# Redesigning a nanobody against a CheX-like protein

The target is a chemotaxis phosphatase CheX-like domain-containing protein from Sulfuricurvum.

Target sequence: MLPIIVEAATNFFLHQIRLPYDFIDSTKKRTLFAYIDIETTNGEIHRAYIGCDPMLIQTIAEIFLGEDESDEQTLIDMLLETTNMIVGSAKVLAGELYETSLSIATPFLLSDEEVSAVQLDNSKCIGINGGEMTIALQRL

Starting nanobody, numbered sequentially along the chain: QLQLVESGGGLVQAGGSLRLSCTASGSVYRMGWFRQGPGKEREFVAYILWKVDSTYYADSVKGRFTISRDNAKNTLYLQMNSLKSEDTAVYYCAANDKVAFDFSVWGKGTRVTVSS

Co-folded model of the target and the binder:
């Protein structure tokens, strides 16, 4: 499942954001994280985490809103919407290319305490123009 | 507060076409169309992310309906082609002025009736 979400994220950056990306090791310690739960047809629940540094979130907000300096609530809302768009795209890819039906929930912001508990053993980090996005997946 | 005014509804024969319009009173992050048929729940039709002009459609209308916008007039359009009786509904314009995944502002709706 992680490779499908990563493919959706790279498509988001290539086709909607139109910025080049690389796979990297994370270099930043402060990120905002959202999660969204995914149910498979066999009833398994997976939690997808998407973490972005605030500069990357601001870049995304500039593209969708035309704002070059957004307040914190706008950046949080943009992270939640970005999470929804990426995982929603992953659901479409799963159905069309991998013959897998997924049901996705609503995204939520993690608290600072919850961020420190995110397990990154099943994760990828994407570097975009000096910012980064971490994608992690945990079976619940 | 953002306000939305729909127009363009009417009676049309099956296989026909109709264009709906919705004018917004201010800036929008996204706008879209929902519909509610007789005895049915409100359902998503299409939306557009305003600044980037990215469009999204429900499967039931793909290939038949086209959503577009005129940025200068602050107006959203829904071109409906190859209309079917099951397209009969009140069509609602919906929008956000801020980033959110739920639509927060709704028009009063415009009625579309598709006769056989």
């Amino acid at each position: 499942m992680l490779p499908i979400i990563v493919e959706a994220a790279t498509n988001f950056f290539l086709h909607q954001i139109r910025l080049p990306y690389d796979f990297i090791d994370s270099t930043k310690k402060r990120t905002l994280f959202a999660y969204i739960d995914i149910e498979t047809t066999n009833g398994e629940i997976h939690r997808a985490y998407i973490g972005c540094d605030p500069m990357l979130i601001q870049t995304i907000a500039e593209i969708f809103l035309g704002e070059d300096e957004s307040d914190e609530q706008t950046l949080i809302d943009m992270l939640l919407e970005t999470t929804n768009m990426i995982v929603g795209s992953a659901k479409v890819l799963a159905g069309e290319l991998y013959e897998t039906s997924l049901s996705i929930a609503t995204p939520f912001l993690l608290s600072d305490e919850e961020v420190s508990a995110v397990q990154l053993d099943n994760s990828k980090c994407i570097g975009i123009n000096g910012g980064e996005m971490t994608i992690a997946l945990q079976r619940l | 507060q953002l306000q939305l005014v729909e127009s363009g509804g009417g009676l049309v024969q099956a296989g026909g076409s109709l264009r709906l319009s919705c004018t917004a009173s201010g800036s929008v992050y996204r706008m879209g169309w929902f519909r509610q048929g007789p005895g049915k729940e409100r359902e998503f039709v299409a939306y557009i992310l305003w600044k980037v002009d990215s469009t999204y459609y429900a499967d039931s209308v793909k290939g038949r309906f086209t959503i577009s916008r005129d940025n200068a007039k602050n107006t959203l359009y829904l071109q409906m082609n190859s209309l079917k009786s099951e397209d009969t509904a009140v069509y609602y314009c919906a929008a956000n002025d801020k980033v959110a995944f739920d639509f927060s502002v709704w028009g009063k709706g415009t009625r579309v009736t598709v006769s056989s």

Every structure and binding outcome here is a computed prediction, not a measurement.

1. Does Leu49→Tyr give the nanobody better affinity than the starting design has? Yes, predicted affinity improves. The starting design has no reliable placement on the target, whereas this one docks with Tyr49 against the target's Phe64 and Met85 and hydrogen-bonded to its Glu81. Tyrosine plausibly suits this mixed patch, offering a ring to the greasy side chains and a hydroxyl to the acid. This design becomes the current lead.

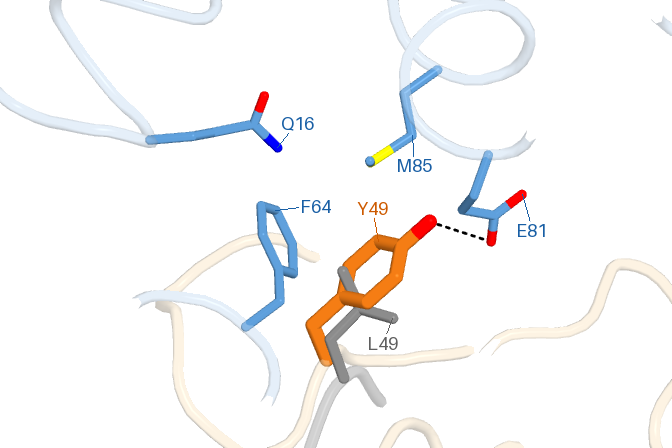
Leu49→Tyr, with the old side chain in gray, the new one in orange, and target residues Gln16, Phe64, Glu81 and Met85 in blue. The close-ups each come from a single predicted structure, whose polar contacts are dashed; the text counts only contacts that most of the models share.

2. Does the Lys51→Gln/Val99→Tyr design hold the target more tightly? Seemingly not; its predicted grip loosens sharply. In the current lead, Lys51 lies along the target's Phe64, Leu65 and Gly66, while Val99 nestles among target residues Leu65, Asp77, Met78 and Glu81. With both replaced, no convincing pose emerges. Tyrosine may be too bulky for valine's niche, but either substitution could be responsible, and neither is kept.

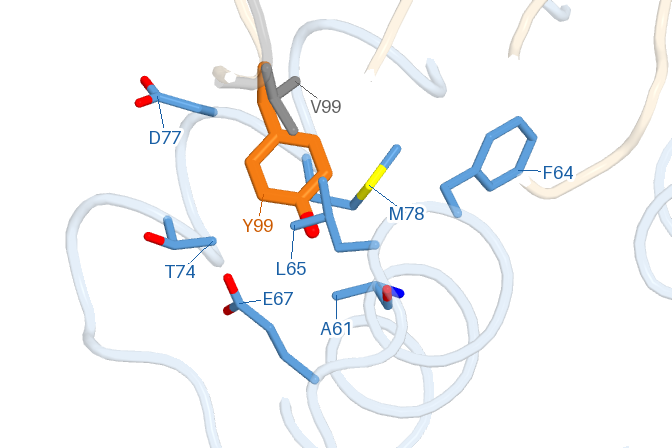
Val99→Tyr laid onto the earlier design's pose, near target residues including Leu65, Thr74, Asp77 and Met78.

3. Is binding impaired by Lys98→Arg? No, it is predicted to stay about the same. The binder's Lys98 has no lasting contact with the target, while arginine forms a salt bridge with the target's Asp77. The new pairing brings no clear benefit, perhaps because exposed charges are already well served by water. The current lead keeps its lysine.

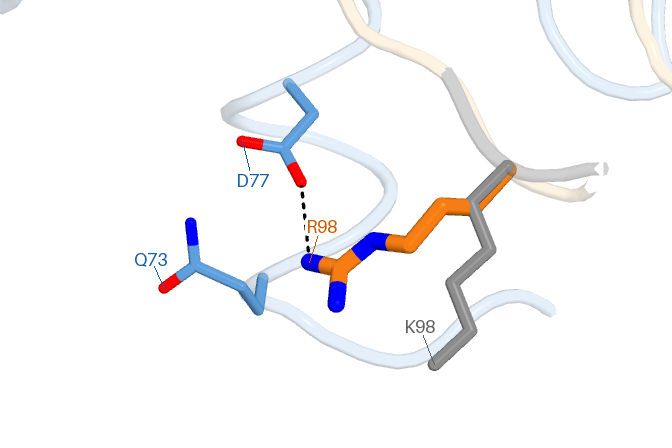
Lys98→Arg beside the target's Gln73 and Asp77.

4. Does Ser54→Glu damage the interface? Yes, modeled binding likely suffers. The binder's Ser54 hydrogen-bonds to the target's Gln16, and with glutamate the nanobody's placement becomes uncertain. A longer, negatively charged side chain may be hard to accommodate where the small hydroxyl sits. The current lead stands.

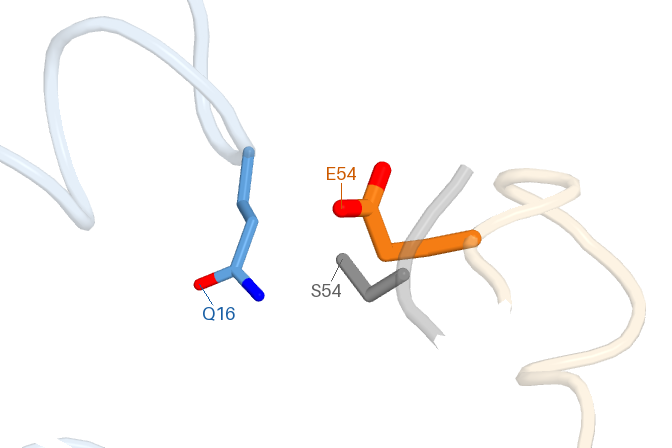
Ser54→Glu with the target's Gln16.

5. How does Tyr49→His affect the thermodynamic favorability of binding? It goes down steeply in the prediction. The binder's Tyr49 touches the target's Phe64 and Met85 and bonds to its Glu81, but the histidine design finds no dependable pose. Although histidine is also aromatic, its smaller, more polar ring probably cannot both cover the hydrophobic patch and reach the acid. Tyr49 stays.

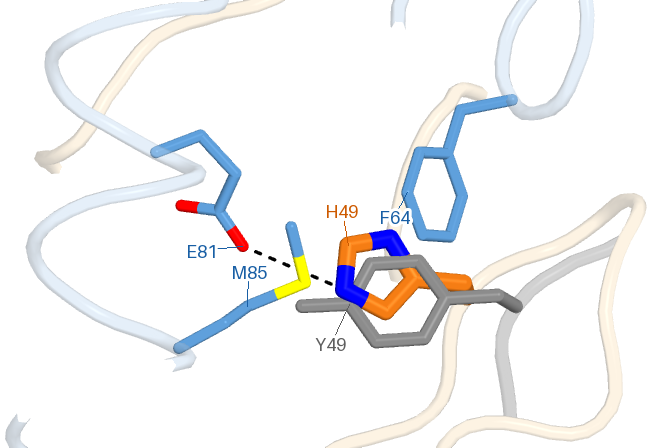
Tyr49→His among target residues Phe64, Glu81 and Met85.

6. Would the nanobody bind better or worse after Phe101→Leu? Better, the model predicts. The binder's Phe101 rests against the target's Leu80, Glu81, Asn84 and Pro107, and leucine keeps all but Leu80 in this model. Elsewhere, the binder's Tyr29 comes into contact with the target's Glu81, so the smaller side chain may let neighboring loops settle closer. This design becomes the current lead.

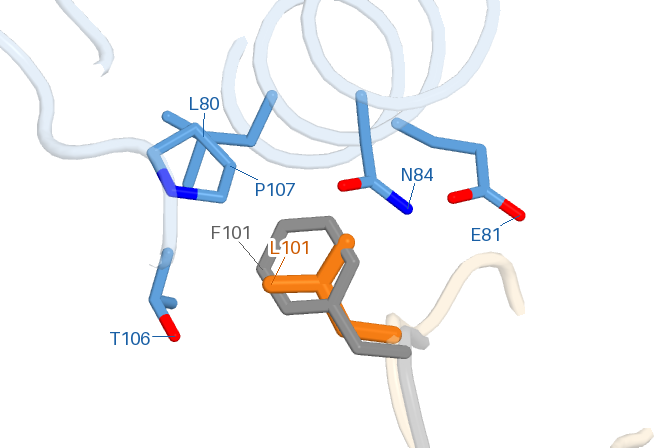
Phe101→Leu with target residues Leu80, Glu81, Asn84, Thr106 and Pro107.

7. Does Tyr49→Ala give better affinity than the current lead has? No, predicted affinity is far poorer, and the nanobody cannot be placed with any certainty. Alanine's methyl group offers neither the ring that meets the target's Phe64 and Met85 nor the hydroxyl that bonds to its Glu81. This suggests that the binder's Tyr49 is an anchor, and it is retained.

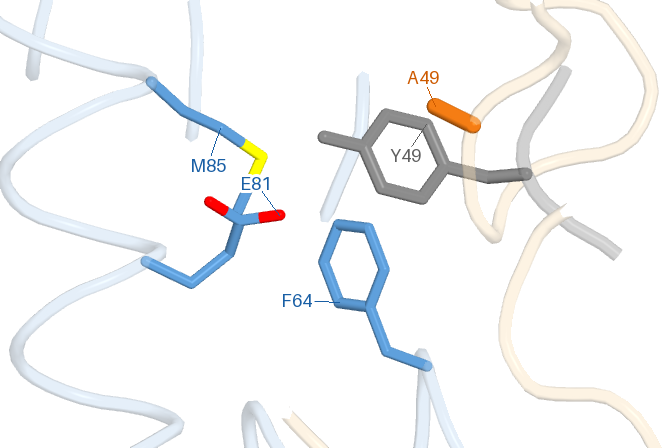
Tyr49→Ala laid onto the earlier design's pose, with the target's Phe64, Glu81 and Met85.

8. Does the Lys51→Arg/Lys98→Arg design grip the target more tightly? Seemingly yes, according to the prediction. The binder's Arg51 covers the same target residues as lysine does, Phe64, Leu65 and Gly66, where a helix gives way to a loop. Binder position 98 has no persistent contact before or after, so the salt bridge from design 3 does not recur. That design's neutral result hints that Arg51 matters more, but it has a different background, and these contacts do not explain the gain. Both arginines join the current lead.

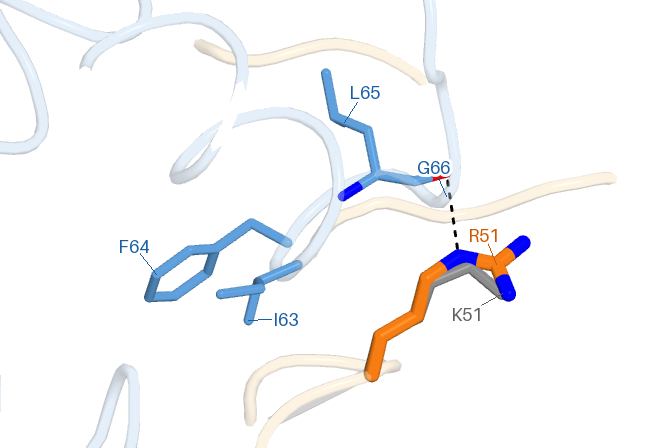
Lys51→Arg alongside target residues Ile63, Phe64, Leu65 and Gly66.

9. Is binding impaired by Val99→Arg? Yes, predicted binding is severely impaired. The binder's Val99 sits against the target's Leu65, Asp77, Met78 and Glu81, whereas the arginine design has no trustworthy pose. The nearby acids might seem to invite a positive charge, but the leucine and methionine probably make this a site for something compact and nonpolar. Valine remains.

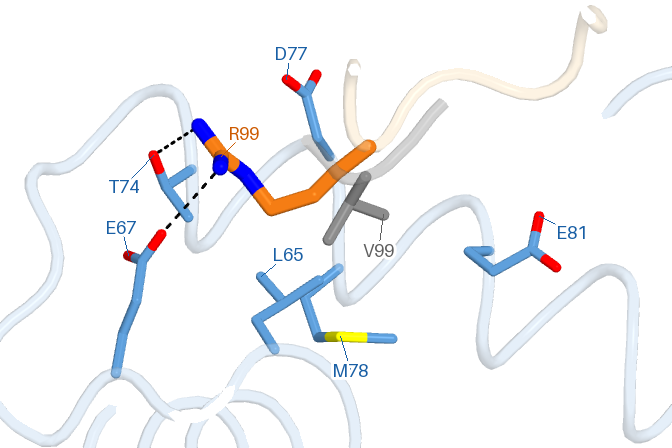
Val99→Arg amid the target's Leu65, Glu67, Thr74, Asp77, Met78 and Glu81.

10. Does Leu101→Tyr harm the interface? Yes, computed binding likely suffers a great deal. The binder's Leu101 meets the target's Glu81, Asn84 and Pro107, and tyrosine keeps only Pro107. Leucine has now outperformed both aromatic residues here. Since phenylalanine does make those contacts, tyrosine's added hydroxyl may be awkward to fit. The current lead keeps Leu101.

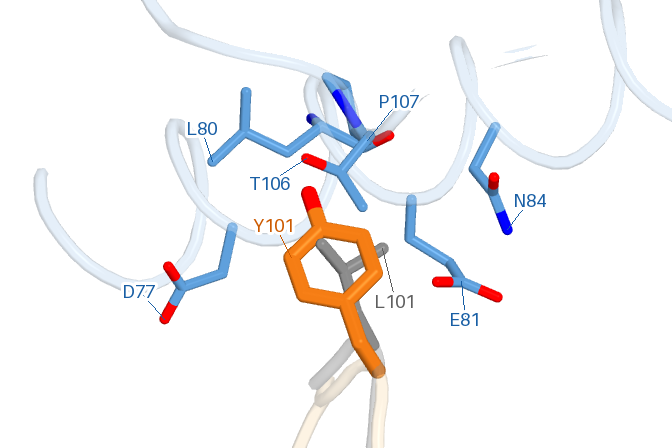
Leu101→Tyr near target residues including Leu80, Glu81, Asn84 and Pro107.

11. What does Tyr29→Ala/Tyr49→Leu do to the favorability of binding? It is predicted to fall a long way. In the current lead, Tyr29 presses on the target's Phe64, Leu65 and Glu81, Tyr49 presses on its Phe64 and Met85, and both hydrogen-bond to Glu81. Removing both rings and their hydroxyls leaves no well-defined pose. Leu49 also appears in the poorly placed starting design, so the cost of losing Tyr29 alone is unknown. Both tyrosines stay.

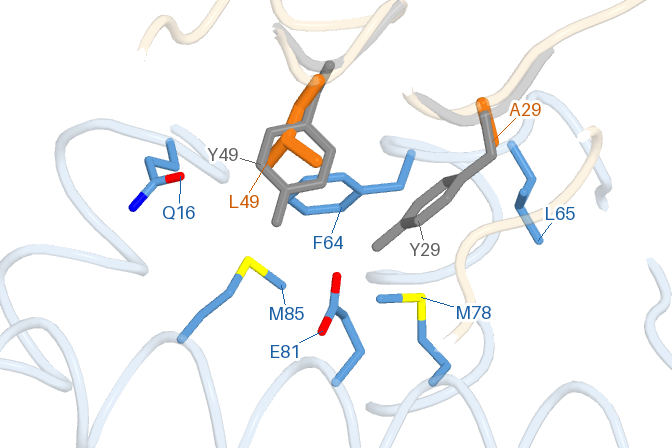
Tyr29→Ala/Tyr49→Leu laid onto the earlier design's pose, with target residues including Phe64, Leu65, Glu81 and Met85.

12. Would binding be better or worse after Ser54→Ile/Asp97→Pro? Better, as modeled. The binder's Ile54 trades serine's hydrogen bond to the target's Gln16 for packing against both Gln16 and Phe64. Binder position 97 makes no consistent contact either way, though proline might stiffen its loop. The gain comes even as the binder's Val52 loses touch with target Gln16 and the binder's Asp53 loses a salt bridge to target Arg18. The substitutions cannot be credited separately, and both enter the current lead.

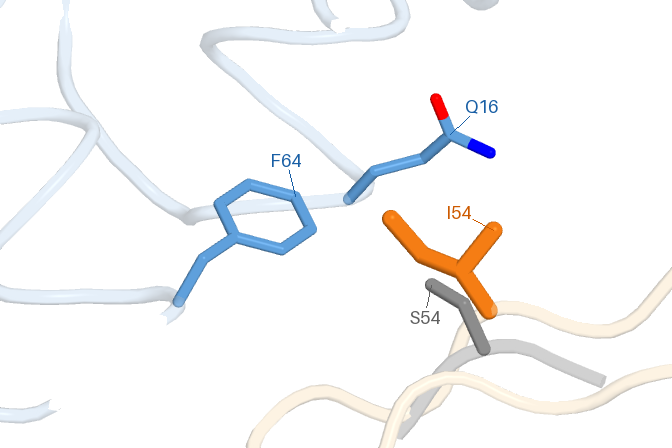
Ser54→Ile next to the target's Gln16 and Phe64.

13. Does Tyr29→Arg/Arg51→Gly improve on the current lead's affinity? No, expected affinity is much poorer. In the current lead, Arg51 lies across the target's Phe64, Leu65 and Gly66 and hydrogen-bonds to the backbone of its Ile63, while Tyr29 contacts target residues Phe64, Leu65 and Glu81. The new design yields no credible pose. Glycine removes one side chain and arginine puts a charge beside a hydrophobic patch, so either could do the harm. Neither is carried forward.

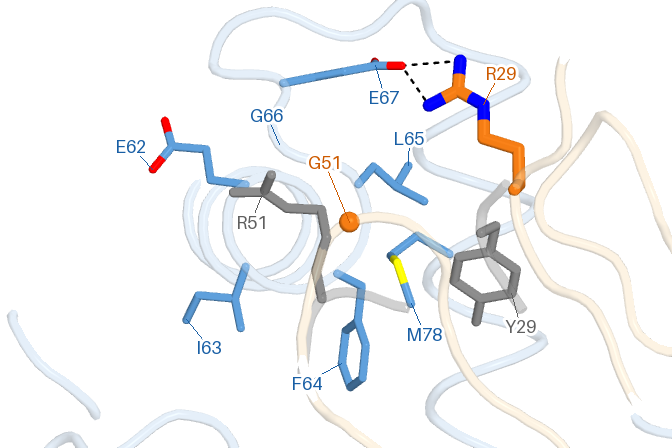
Tyr29→Arg/Arg51→Gly with the target's Glu62 through Glu67 and Met78.

14. Does the Tyr49→Phe/Val99→Tyr design hold on more firmly? Seemingly not; its modeled grip is far weaker. The binder's Phe49 touches the target's Phe64, Leu65, Glu81 and Met85 but cannot hydrogen-bond to Glu81. The binder's Tyr99 and Tyr47 bond to that acid instead, and its Asp59 gains a salt bridge to target Lys91. Meanwhile, the binder's Tyr29 leaves target Phe64 and Glu81 for a hydrogen bond to Glu67. The new contacts apparently fail to make up for the disturbed arrangement, though neither substitution can be blamed alone. The current lead is unchanged.

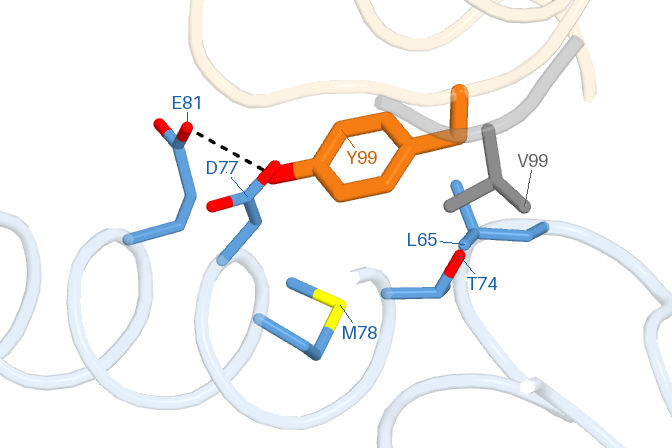
Val99→Tyr, with the old binder laid onto the new pose, near target residues Leu65, Thr74, Asp77, Met78 and Glu81.

15. Is binding impaired by Ala100→Ser/Asp102→Glu? No, it is preserved in the prediction. Binder residue 100 only grazes the target's Glu81 as either alanine or serine, and neither acid at binder position 102 has a stable partner on the target. Modest changes at the fringe probably leave the interface undisturbed. With no clear gain, the current lead stays as it is.

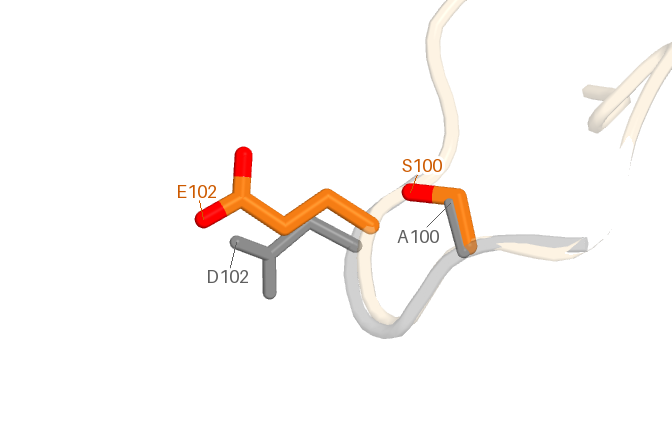
Ala100→Ser/Asp102→Glu, with no target residue close enough to be drawn.

16. Does Ile54→Val/Tyr56→His damage the interface? Yes, predicted binding likely suffers. The shorter valine still reaches the target's Gln16 but loses isoleucine's contact with its Phe64. The binder's Tyr56 lightly brushes target Met85 and Ser89, and histidine maintains no contact at all. Reduced coverage of the hydrophobic surface is a reasonable explanation, though each substitution's share is unknown. Both are dropped.

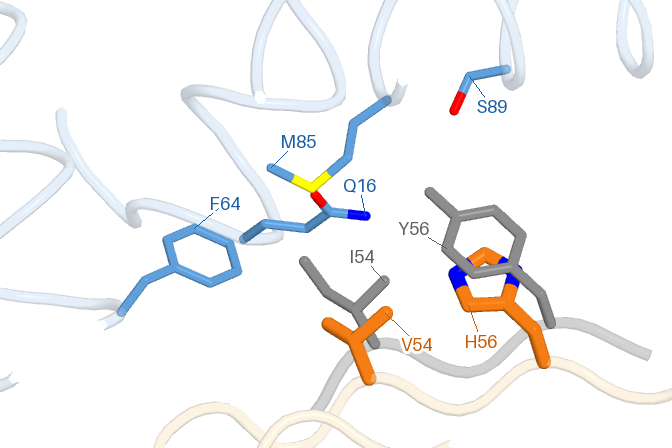
Ile54→Val/Tyr56→His with the target's Gln16, Phe64, Met85 and Ser89.

17. How is the favorability of binding affected by Ala100→Arg? It goes down in the model. Arginine, like alanine, makes only glancing contact with the target's Glu81, so the contacts do not account for the decline. A large charged residue might unsettle the binder loop that presents Val99 and Leu101. Ala100 stays.

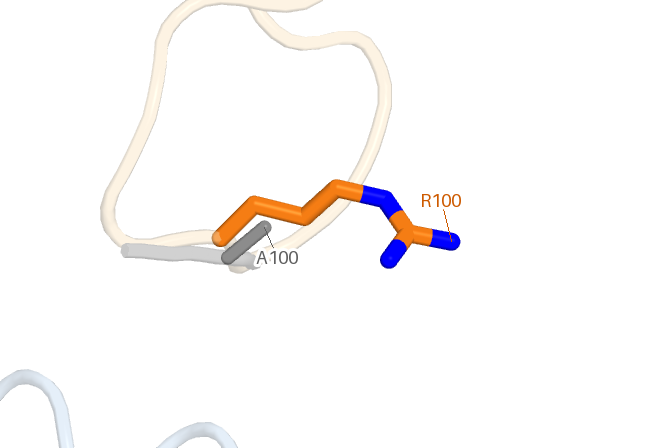
Ala100→Arg, with no target residue near enough to appear.

The best design overall is design 12, which carries Leu49→Tyr/Lys51→Arg/Ser54→Ile/Asp97→Pro/Lys98→Arg/Phe101→Leu. It is predicted to bind far better than the starting nanobody, and its interface is modeled with confidence.

Final sequence: QLQLVESGGGLVQAGGSLRLSCTASGSVYRMGWFRQGPGKEREFVAYIYWRVDITYYADSVKGRFTISRDNAKNTLYLQMNSLKSEDTAVYYCAANPRVALDFSVWGKGTRVTVSS

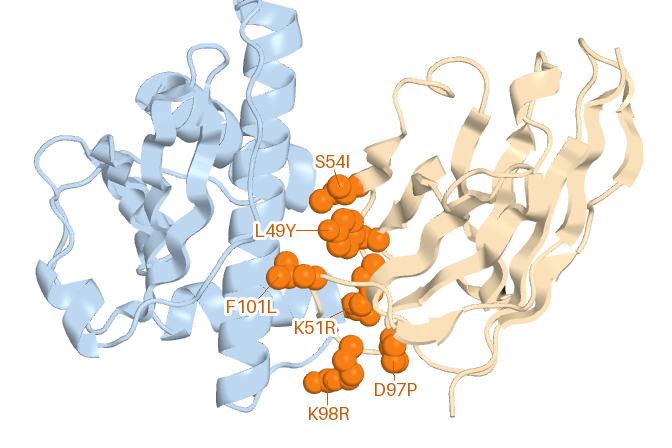
The whole final complex, with the target in pale blue, the binder in pale orange, and side chains that differ from the start as orange spheres.

What does this target want from a binder? The predictions favor covering its hydrophobic helical residues Phe64, Leu65, Met78 and Met85 while giving its Glu81 polar partners. Tyrosine at binder position 49 does both jobs and has the clearest support. The binder's Tyr29 plays a similar role and its Arg30 forms a salt bridge with Glu81, though neither is tested alone.

Around that center, the predictions favor aliphatic side chains on the binder: compact Val99 against the target's Leu65 and Met78, and Leu101 against its Leu80, Glu81, Asn84 and Pro107 in the final model. The binder's long Arg51 follows the helix end and bonds to the target backbone, while its Val52 and Ile54 add cover for target Phe64. Arg51 and Ile54 each arrive with a second substitution, so their individual value is less certain.

The predictions argue against shrinking binder residue 49, placing tyrosine at 101, glutamate at 54, or arginine at 99 or 100. Both designs with tyrosine at 99 also fare badly. Overall, they favor preserving the close fit around the target's Phe64 and Glu81 over adding salt bridges at the edges.